# Minibinder changes at the interface with NADPH-dependent 7-cyano-7-deazaguanine reductase

The target is NADPH-dependent 7-cyano-7-deazaguanine reductase from Opitutae, possibly a single domain of it.

Target sequence: MDSKYLGKQIAQPIDELDSFPAPDGIGSVTLTSDEVASSCPITGQPDFYTVKIDYRPNERCIESKSLKLYLWRFANTPVFAEKLAAEIRDRVVSDIVPMTCRVTTIQKPRGGISIETVAEYPNPE

Starting binder sequence: DEEDEEELEYMLEILQIHVERAKENGTTLTLTIELKKENREAMVAWLEDNRGYIRGFRIIFIN

Every structure and outcome here is computed, and none has been confirmed by experiment.

## The binder's first strand and first helix

Round 1. Next to the starting design, which serves as the reference, the T32->S variant is predicted to bind about equally well. Both residues, in the binder's first strand, make a backbone hydrogen bond with target S114. That bond does not involve the side chain, which probably explains why threonine's methyl group is dispensable. The reference keeps T32.

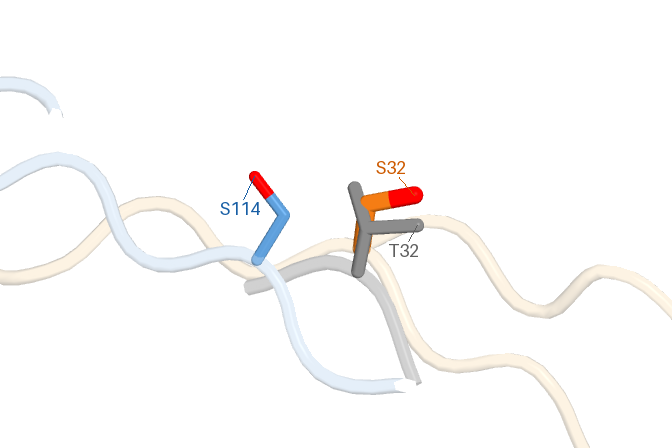
T32->S beside target S114, with the old side chain in gray, the new one in orange and target residues in blue. In every panel, a dashed line is a polar contact in that particular model; only those that persist from model to model count as bonds in the text.

Round 2. With N25->H, predicted binding falls sharply. In the binder's first helix, N25 rests against target E82 and K83, and histidine adds A86. Binder I17 also reaches target F80 and binder L29 reaches E82, while binder R55 leaves target V118. The ring may shift the helix unfavorably, but these mostly added contacts do not explain the loss. N25 stays.

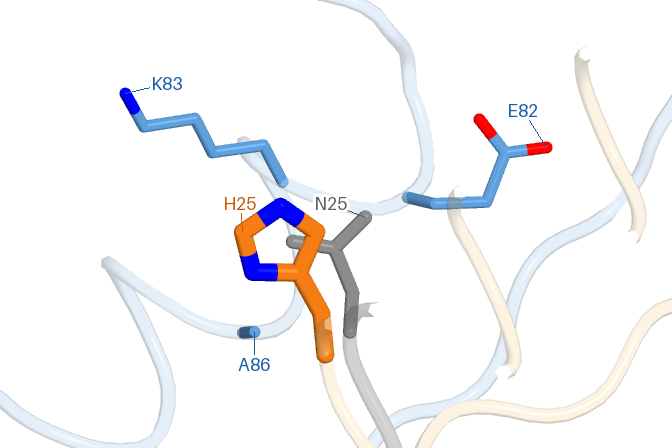
N25->H with target E82, K83 and A86.

Round 3. After L29->H, the expected affinity is much lower. L29 lies in the binder's strand against target T117, whereas the histidine variant cannot be placed reliably on the target. A polar ring may be a poor substitute for a nonpolar side chain here, and the change is dropped.

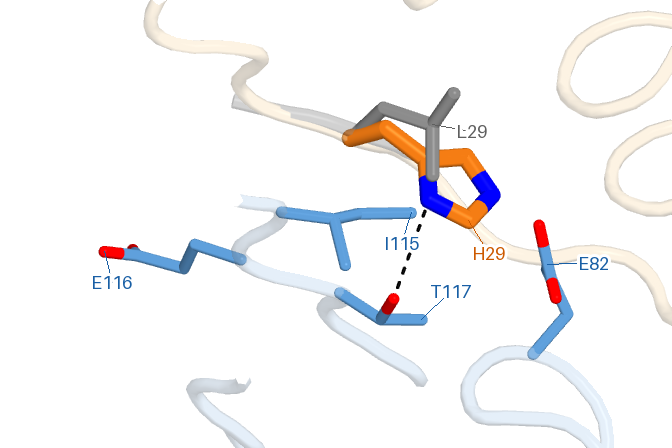
L29->H with target E82, I115, E116 and T117.

Round 4. When I14->T and L15->A are modeled together, the complex is strongly destabilized. Both original residues extend from the binder's helix onto target I113, and the variant has no dependable bound arrangement. Smaller side chains plausibly leave this hydrophobic residue poorly covered, although the two effects cannot be separated. Neither change is kept.

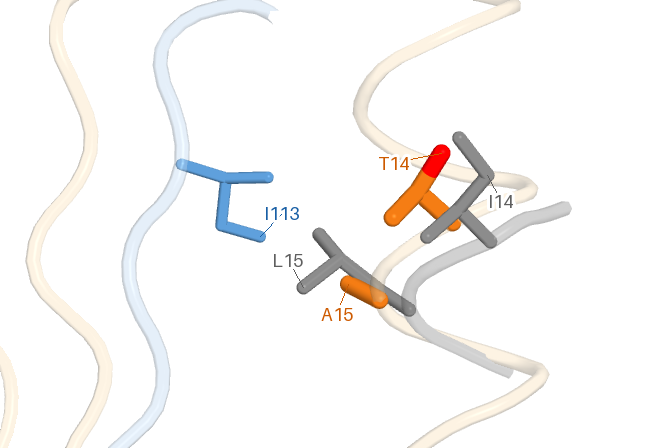
I14->T and L15->A with target I113.

Round 5. The change T30->I is a predicted improvement on the reference. This binder strand position keeps its backbone hydrogen bond with target E116, and isoleucine adds side-chain contact with E116 and V118. Its branched shape suits a strand, and its larger nonpolar surface probably covers the valine and the carbon portion of the glutamate. This variant becomes the reference.

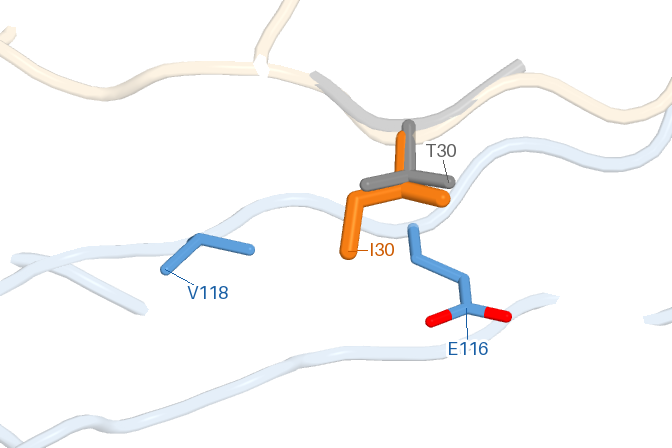
T30->I with target E116 and V118.

## The helix face and the adjoining loop

Round 6. The variant carrying L15->A and R21->Y is predicted to bind far less tightly than the reference. Along the binder's helix, alanine only grazes target I113, while tyrosine retains arginine's contacts with target F80 and E82. Binder M11, H18 and I33 gain packing against target G112, E82 and I113, respectively, without compensating. Thinner cover on I113 and the lost positive charge near E82 are both possible causes. The pair is discarded.

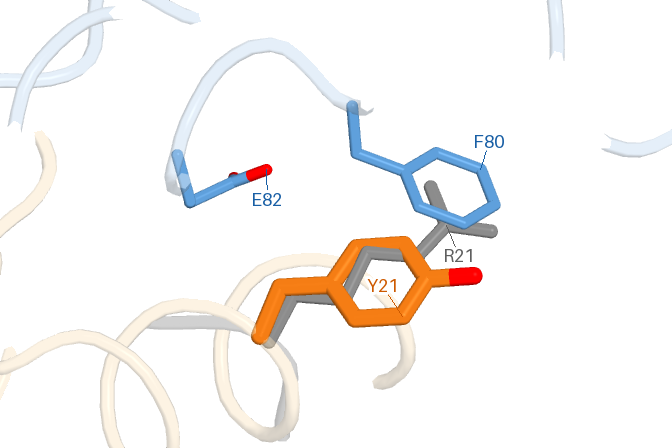
R21->Y with target F80 and E82.

Round 7. Next to the reference, the T27->H variant is expected to bind much worse. T27 occupies the binder loop between helix and strand, nestled against target T117, V118 and A119. Histidine yields no trustworthy placement, suggesting that the ring is too bulky for this space. The change is not adopted.

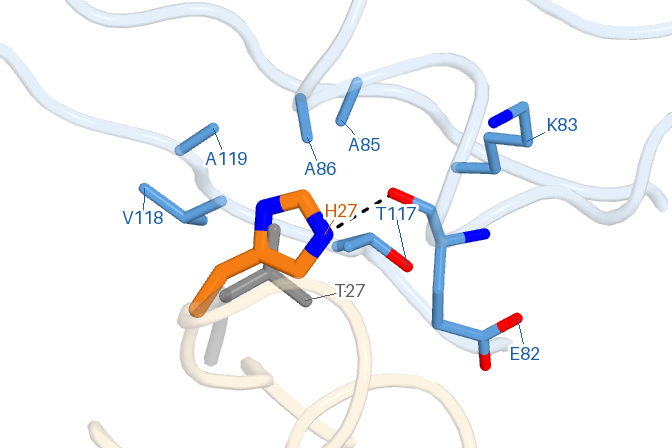
T27->H with target E82, A86, T117, V118 and A119.

Round 8. For L15->K, computed binding moves steeply downward. The binder's helix gives up a leucine that lies against target I113, and the position of the lysine variant is uncertain. Placing a charge against a hydrophobic side chain is likely to be costly. L15 remains.

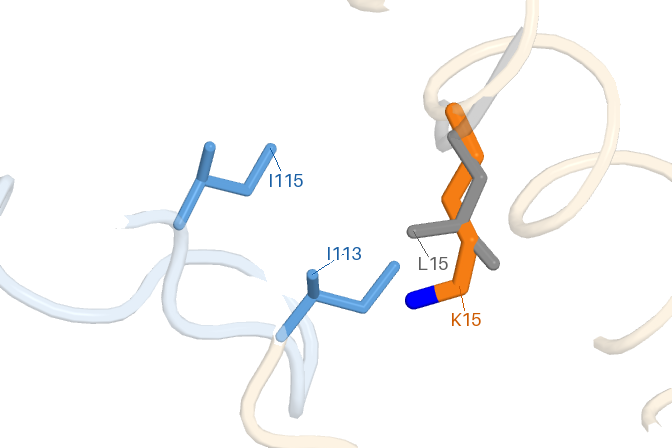
L15->K with target I113 and I115.

Round 9. After L15->W, the predicted affinity is far lower. Tryptophan is hydrophobic, like the leucine that contacts target I113, yet it too leaves the binder without a reliable placement. Together with the lysine result and the pairs containing alanine, this suggests that the position needs both nonpolar character and roughly leucine's size. The reference is unchanged.

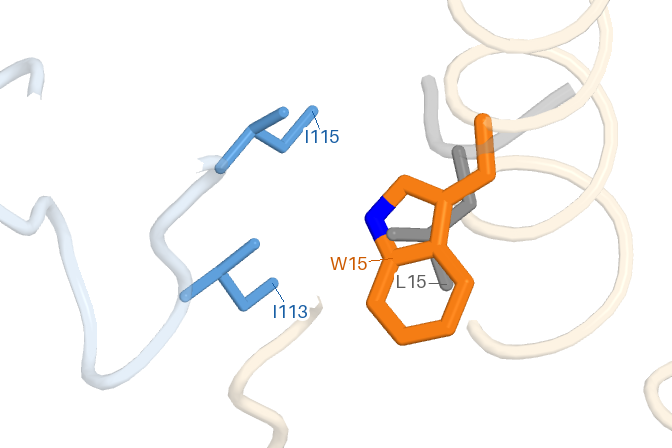
L15->W with target I113 and I115.

Round 10. When K23->R and T27->V are modeled together, the complex is stabilized. Binder helix position 23 has no consistent target contact with either residue. In the loop, valine keeps threonine's contacts with target T117, V118 and A119 and also meets E82 and A86 on the target's helix. Exchanging a hydroxyl for a methyl at nearly constant size plausibly suits this snug site, although valine's contribution is not isolated. Both changes join T30->I in the new reference.

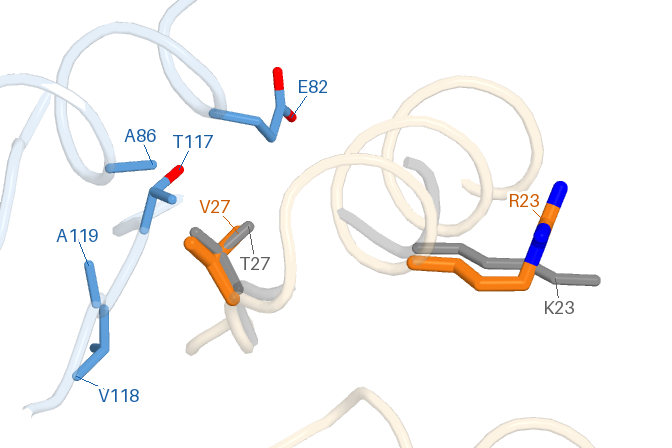
T27->V and K23->R, with target E82, A86, T117, V118 and A119.

## The paired strands and their flanking contacts

Round 11. The combination of L29->V and T32->I is a large predicted regression from the reference. In the binder's strand, valine retains target T117 and adds I115, while isoleucine keeps the backbone bond to target S114 and adds packing on S114 and E116. Binder M11 gains target G112, but binder L15, I30 and E34 lose their packing on target I113, V118 and G112, respectively. The local gains may come at the expense of the wider fit. Neither change is retained.

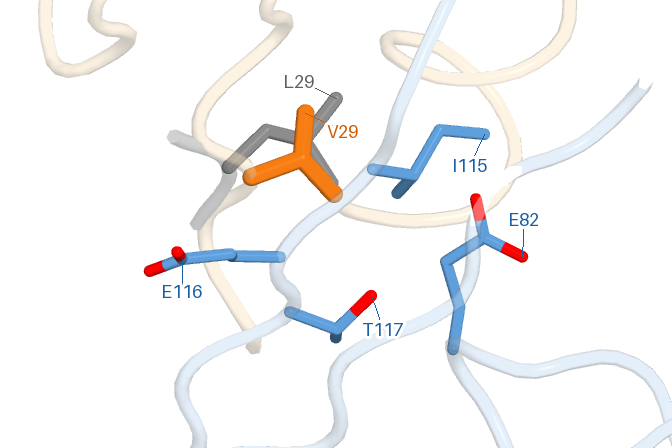
L29->V with target E82, I115, E116 and T117.

Round 12. The variant with R21->Q and K36->P is expected to bind much less tightly than the reference. On the binder's helix, glutamine still touches target F80 and E82, and binder loop position 36 makes no lasting contact before or after. Binder M11, I17 and H18 gain packing, and binder R55 moves away from the like-charged target R102. However, binder L15 loses target I113 and binder I30 loses V118. Either the missing charge near E82 or proline's backbone constraint could be responsible, and both changes are set aside.

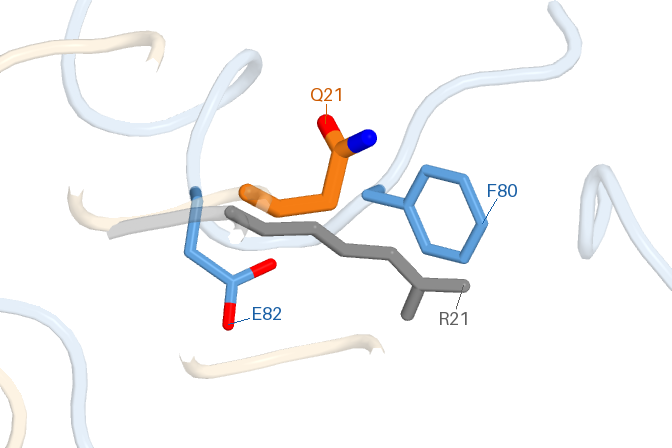
R21->Q with target F80 and E82.

Round 13. Next to the reference, the variant with R21->E and L29->W is predicted to bind worse. Glutamate preserves the binder helix's contacts with target F80 and E82, but puts a negative charge beside another. In the strand, tryptophan keeps target T117, adds I115 and donates a hydrogen bond to E82. Binder I17, H18 and N25 gain packing, while binder I30 loses target V118. Charge repulsion or a shifted fit may outweigh the additions, and the reference stands.

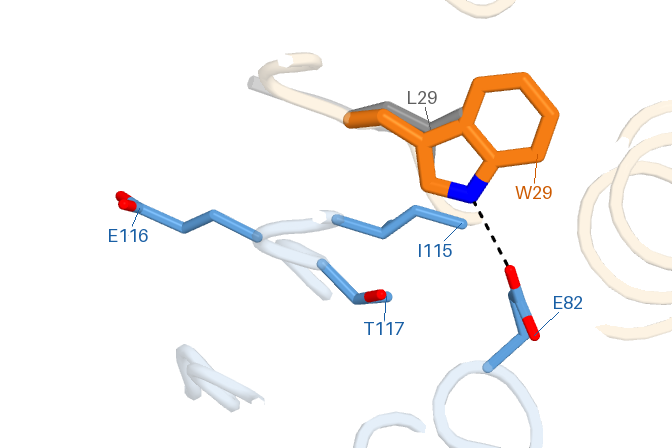
L29->W with target E82, I115, E116 and T117.

Round 14. With E34->A, the direction of predicted binding is sharply downward. This binder strand residue keeps its backbone hydrogen bond with target G112 but no longer packs against it. Binder M11 takes up contact with G112, and binder T28 gains a hydrogen bond to the backbone of target V118. Meanwhile, binder L15 leaves target I113, and binder R55 withdraws from target R102 and V118. The longer side chain appears to help seat the whole interface, so E34 is kept.

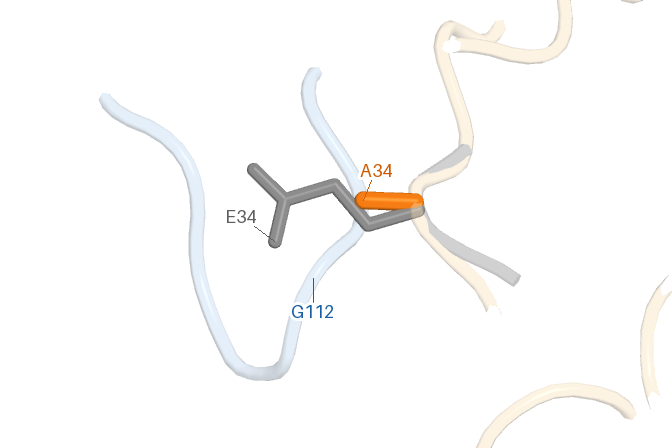
E34->A with target G112.

Round 15. After R21->H and R55->Y, the computed affinity is lower. Histidine maintains the binder helix's contacts with target F80 and E82. In a binder loop, R55 forms a salt bridge with target E120 and lies against V118, despite the nearby positive charge of R102. Tyrosine merely brushes R102. Losing the salt bridge is a plausible cause, though position 21 may contribute. The pair is not carried forward.

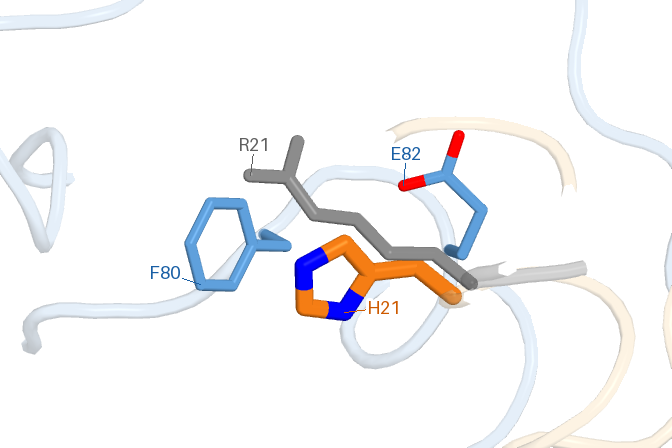
R21->H with target F80 and E82.

Round 16. When R21->K and I33->M are modeled together, the complex is destabilized. Lysine preserves the positive charge and the binder helix's contacts with target F80 and E82, and binder H18 gains packing on E82. In the strand, I33 only skims target G112, and methionine skims both G112 and I113. The contacts offer no clear explanation, and neither change is kept.

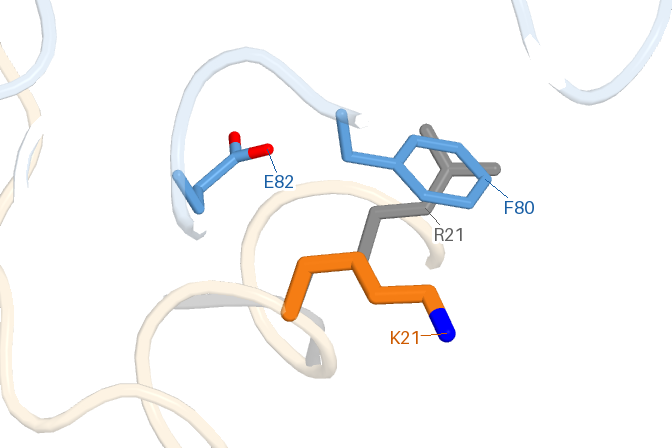
R21->K with target F80 and E82.

Round 17. The change V27->L is a large predicted step back from the reference. Valine in the binder's loop fits between target E82 and A86 on one side and T117, V118 and A119 on the other. The leucine variant has no credible placement. As with histidine, the likely problem is size or shape, since leucine is also nonpolar. V27 stays.

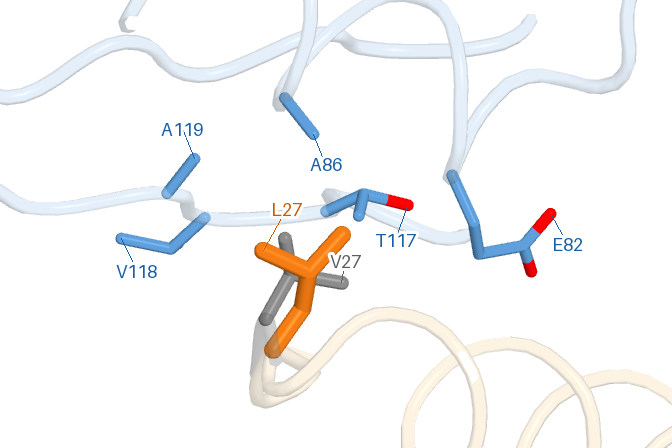
V27->L with target E82, A86, T117, V118 and A119.

Round 18. The I33->T variant is predicted to bind far less tightly than the reference. Isoleucine at this binder strand position has only marginal contact with target G112, and threonine has marginal contact with G112 and I113. Binder I14, however, loses its packing on I113. The effect may be indirect, with isoleucine supporting the binder's own helix against its strand. I33 is retained.

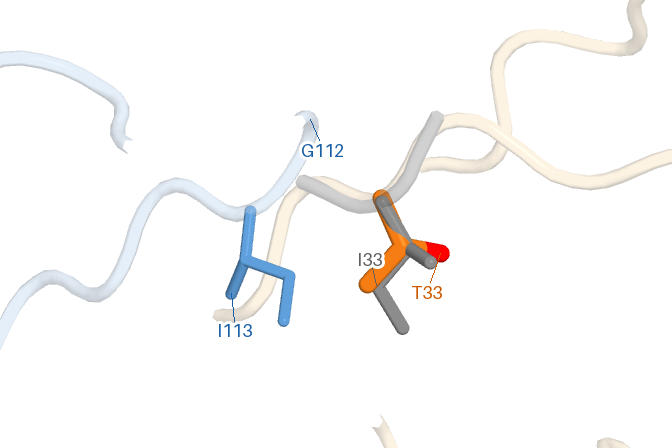
I33->T with target G112 and I113.

Round 19. Next to the reference, the variant with M11->S and T28->F is expected to bind worse. In the binder's helix, serine hardly reaches target I113, against which methionine packs. In the strand, phenylalanine keeps the backbone bond with target V118 but adds no packing. Binder I14 also loses I113, and binder R55 loses V118. Reduced cover on I113 is a reasonable but unisolated explanation, and both changes are dropped.

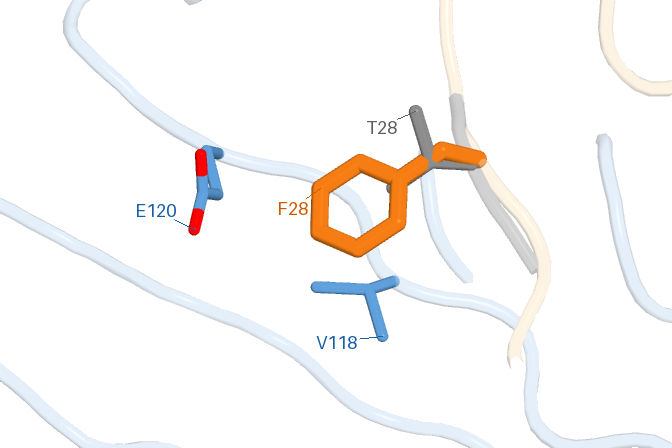
T28->F with target V118 and E120.

## The resulting design

The best design is the reference from round 10, carrying K23->R, T27->V and T30->I. It is predicted to bind far better than the starting design, and its interface is modeled with confidence.

Final binder sequence: DEEDEEELEYMLEILQIHVERARENGVTLILTIELKKENREAMVAWLEDNRGYIRGFRIIFIN

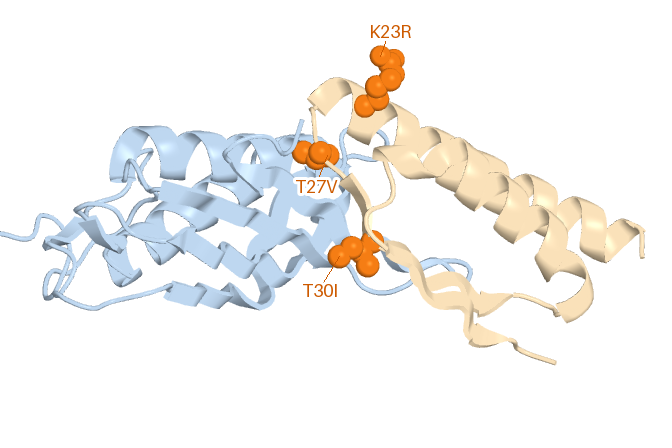
The whole final complex, with the target in pale blue, the binder in pale orange and the side chains that differ from the start as orange spheres.

## What the predictions favor against this target

The predictions favor a binder strand whose positions 28, 30, 32 and 34 form backbone hydrogen bonds with target V118, E116, S114 and G112. Position 30 does better with nonpolar isoleucine than with threonine, position 32 accepts serine or threonine, and position 34 prefers glutamate to alanine. Leucines at 29 and 31 meet target T117 and I115, and I33 appears to matter despite little direct contact.

Target I113 is best served by the hydrophobic group of binder M11, I14 and L15. Farther along the helix, binder H18 hydrogen-bonds to target E82, R21 lies against F80 and E82, and N25 against E82 and K83. Every replacement of R21 fares worse, but always alongside another change, so its individual importance is unresolved. In the loops, the favored design has a compact valine at 27 and an arginine at 55 that pairs with target E120.

The predictions argue against larger side chains at binder position 27, charge or bulk at 15, histidine at 25 or 29, and trimming the residues that cover target I113. Extra contacts alone are a poor guide, since several variants gain them while losing existing packing and predicted affinity.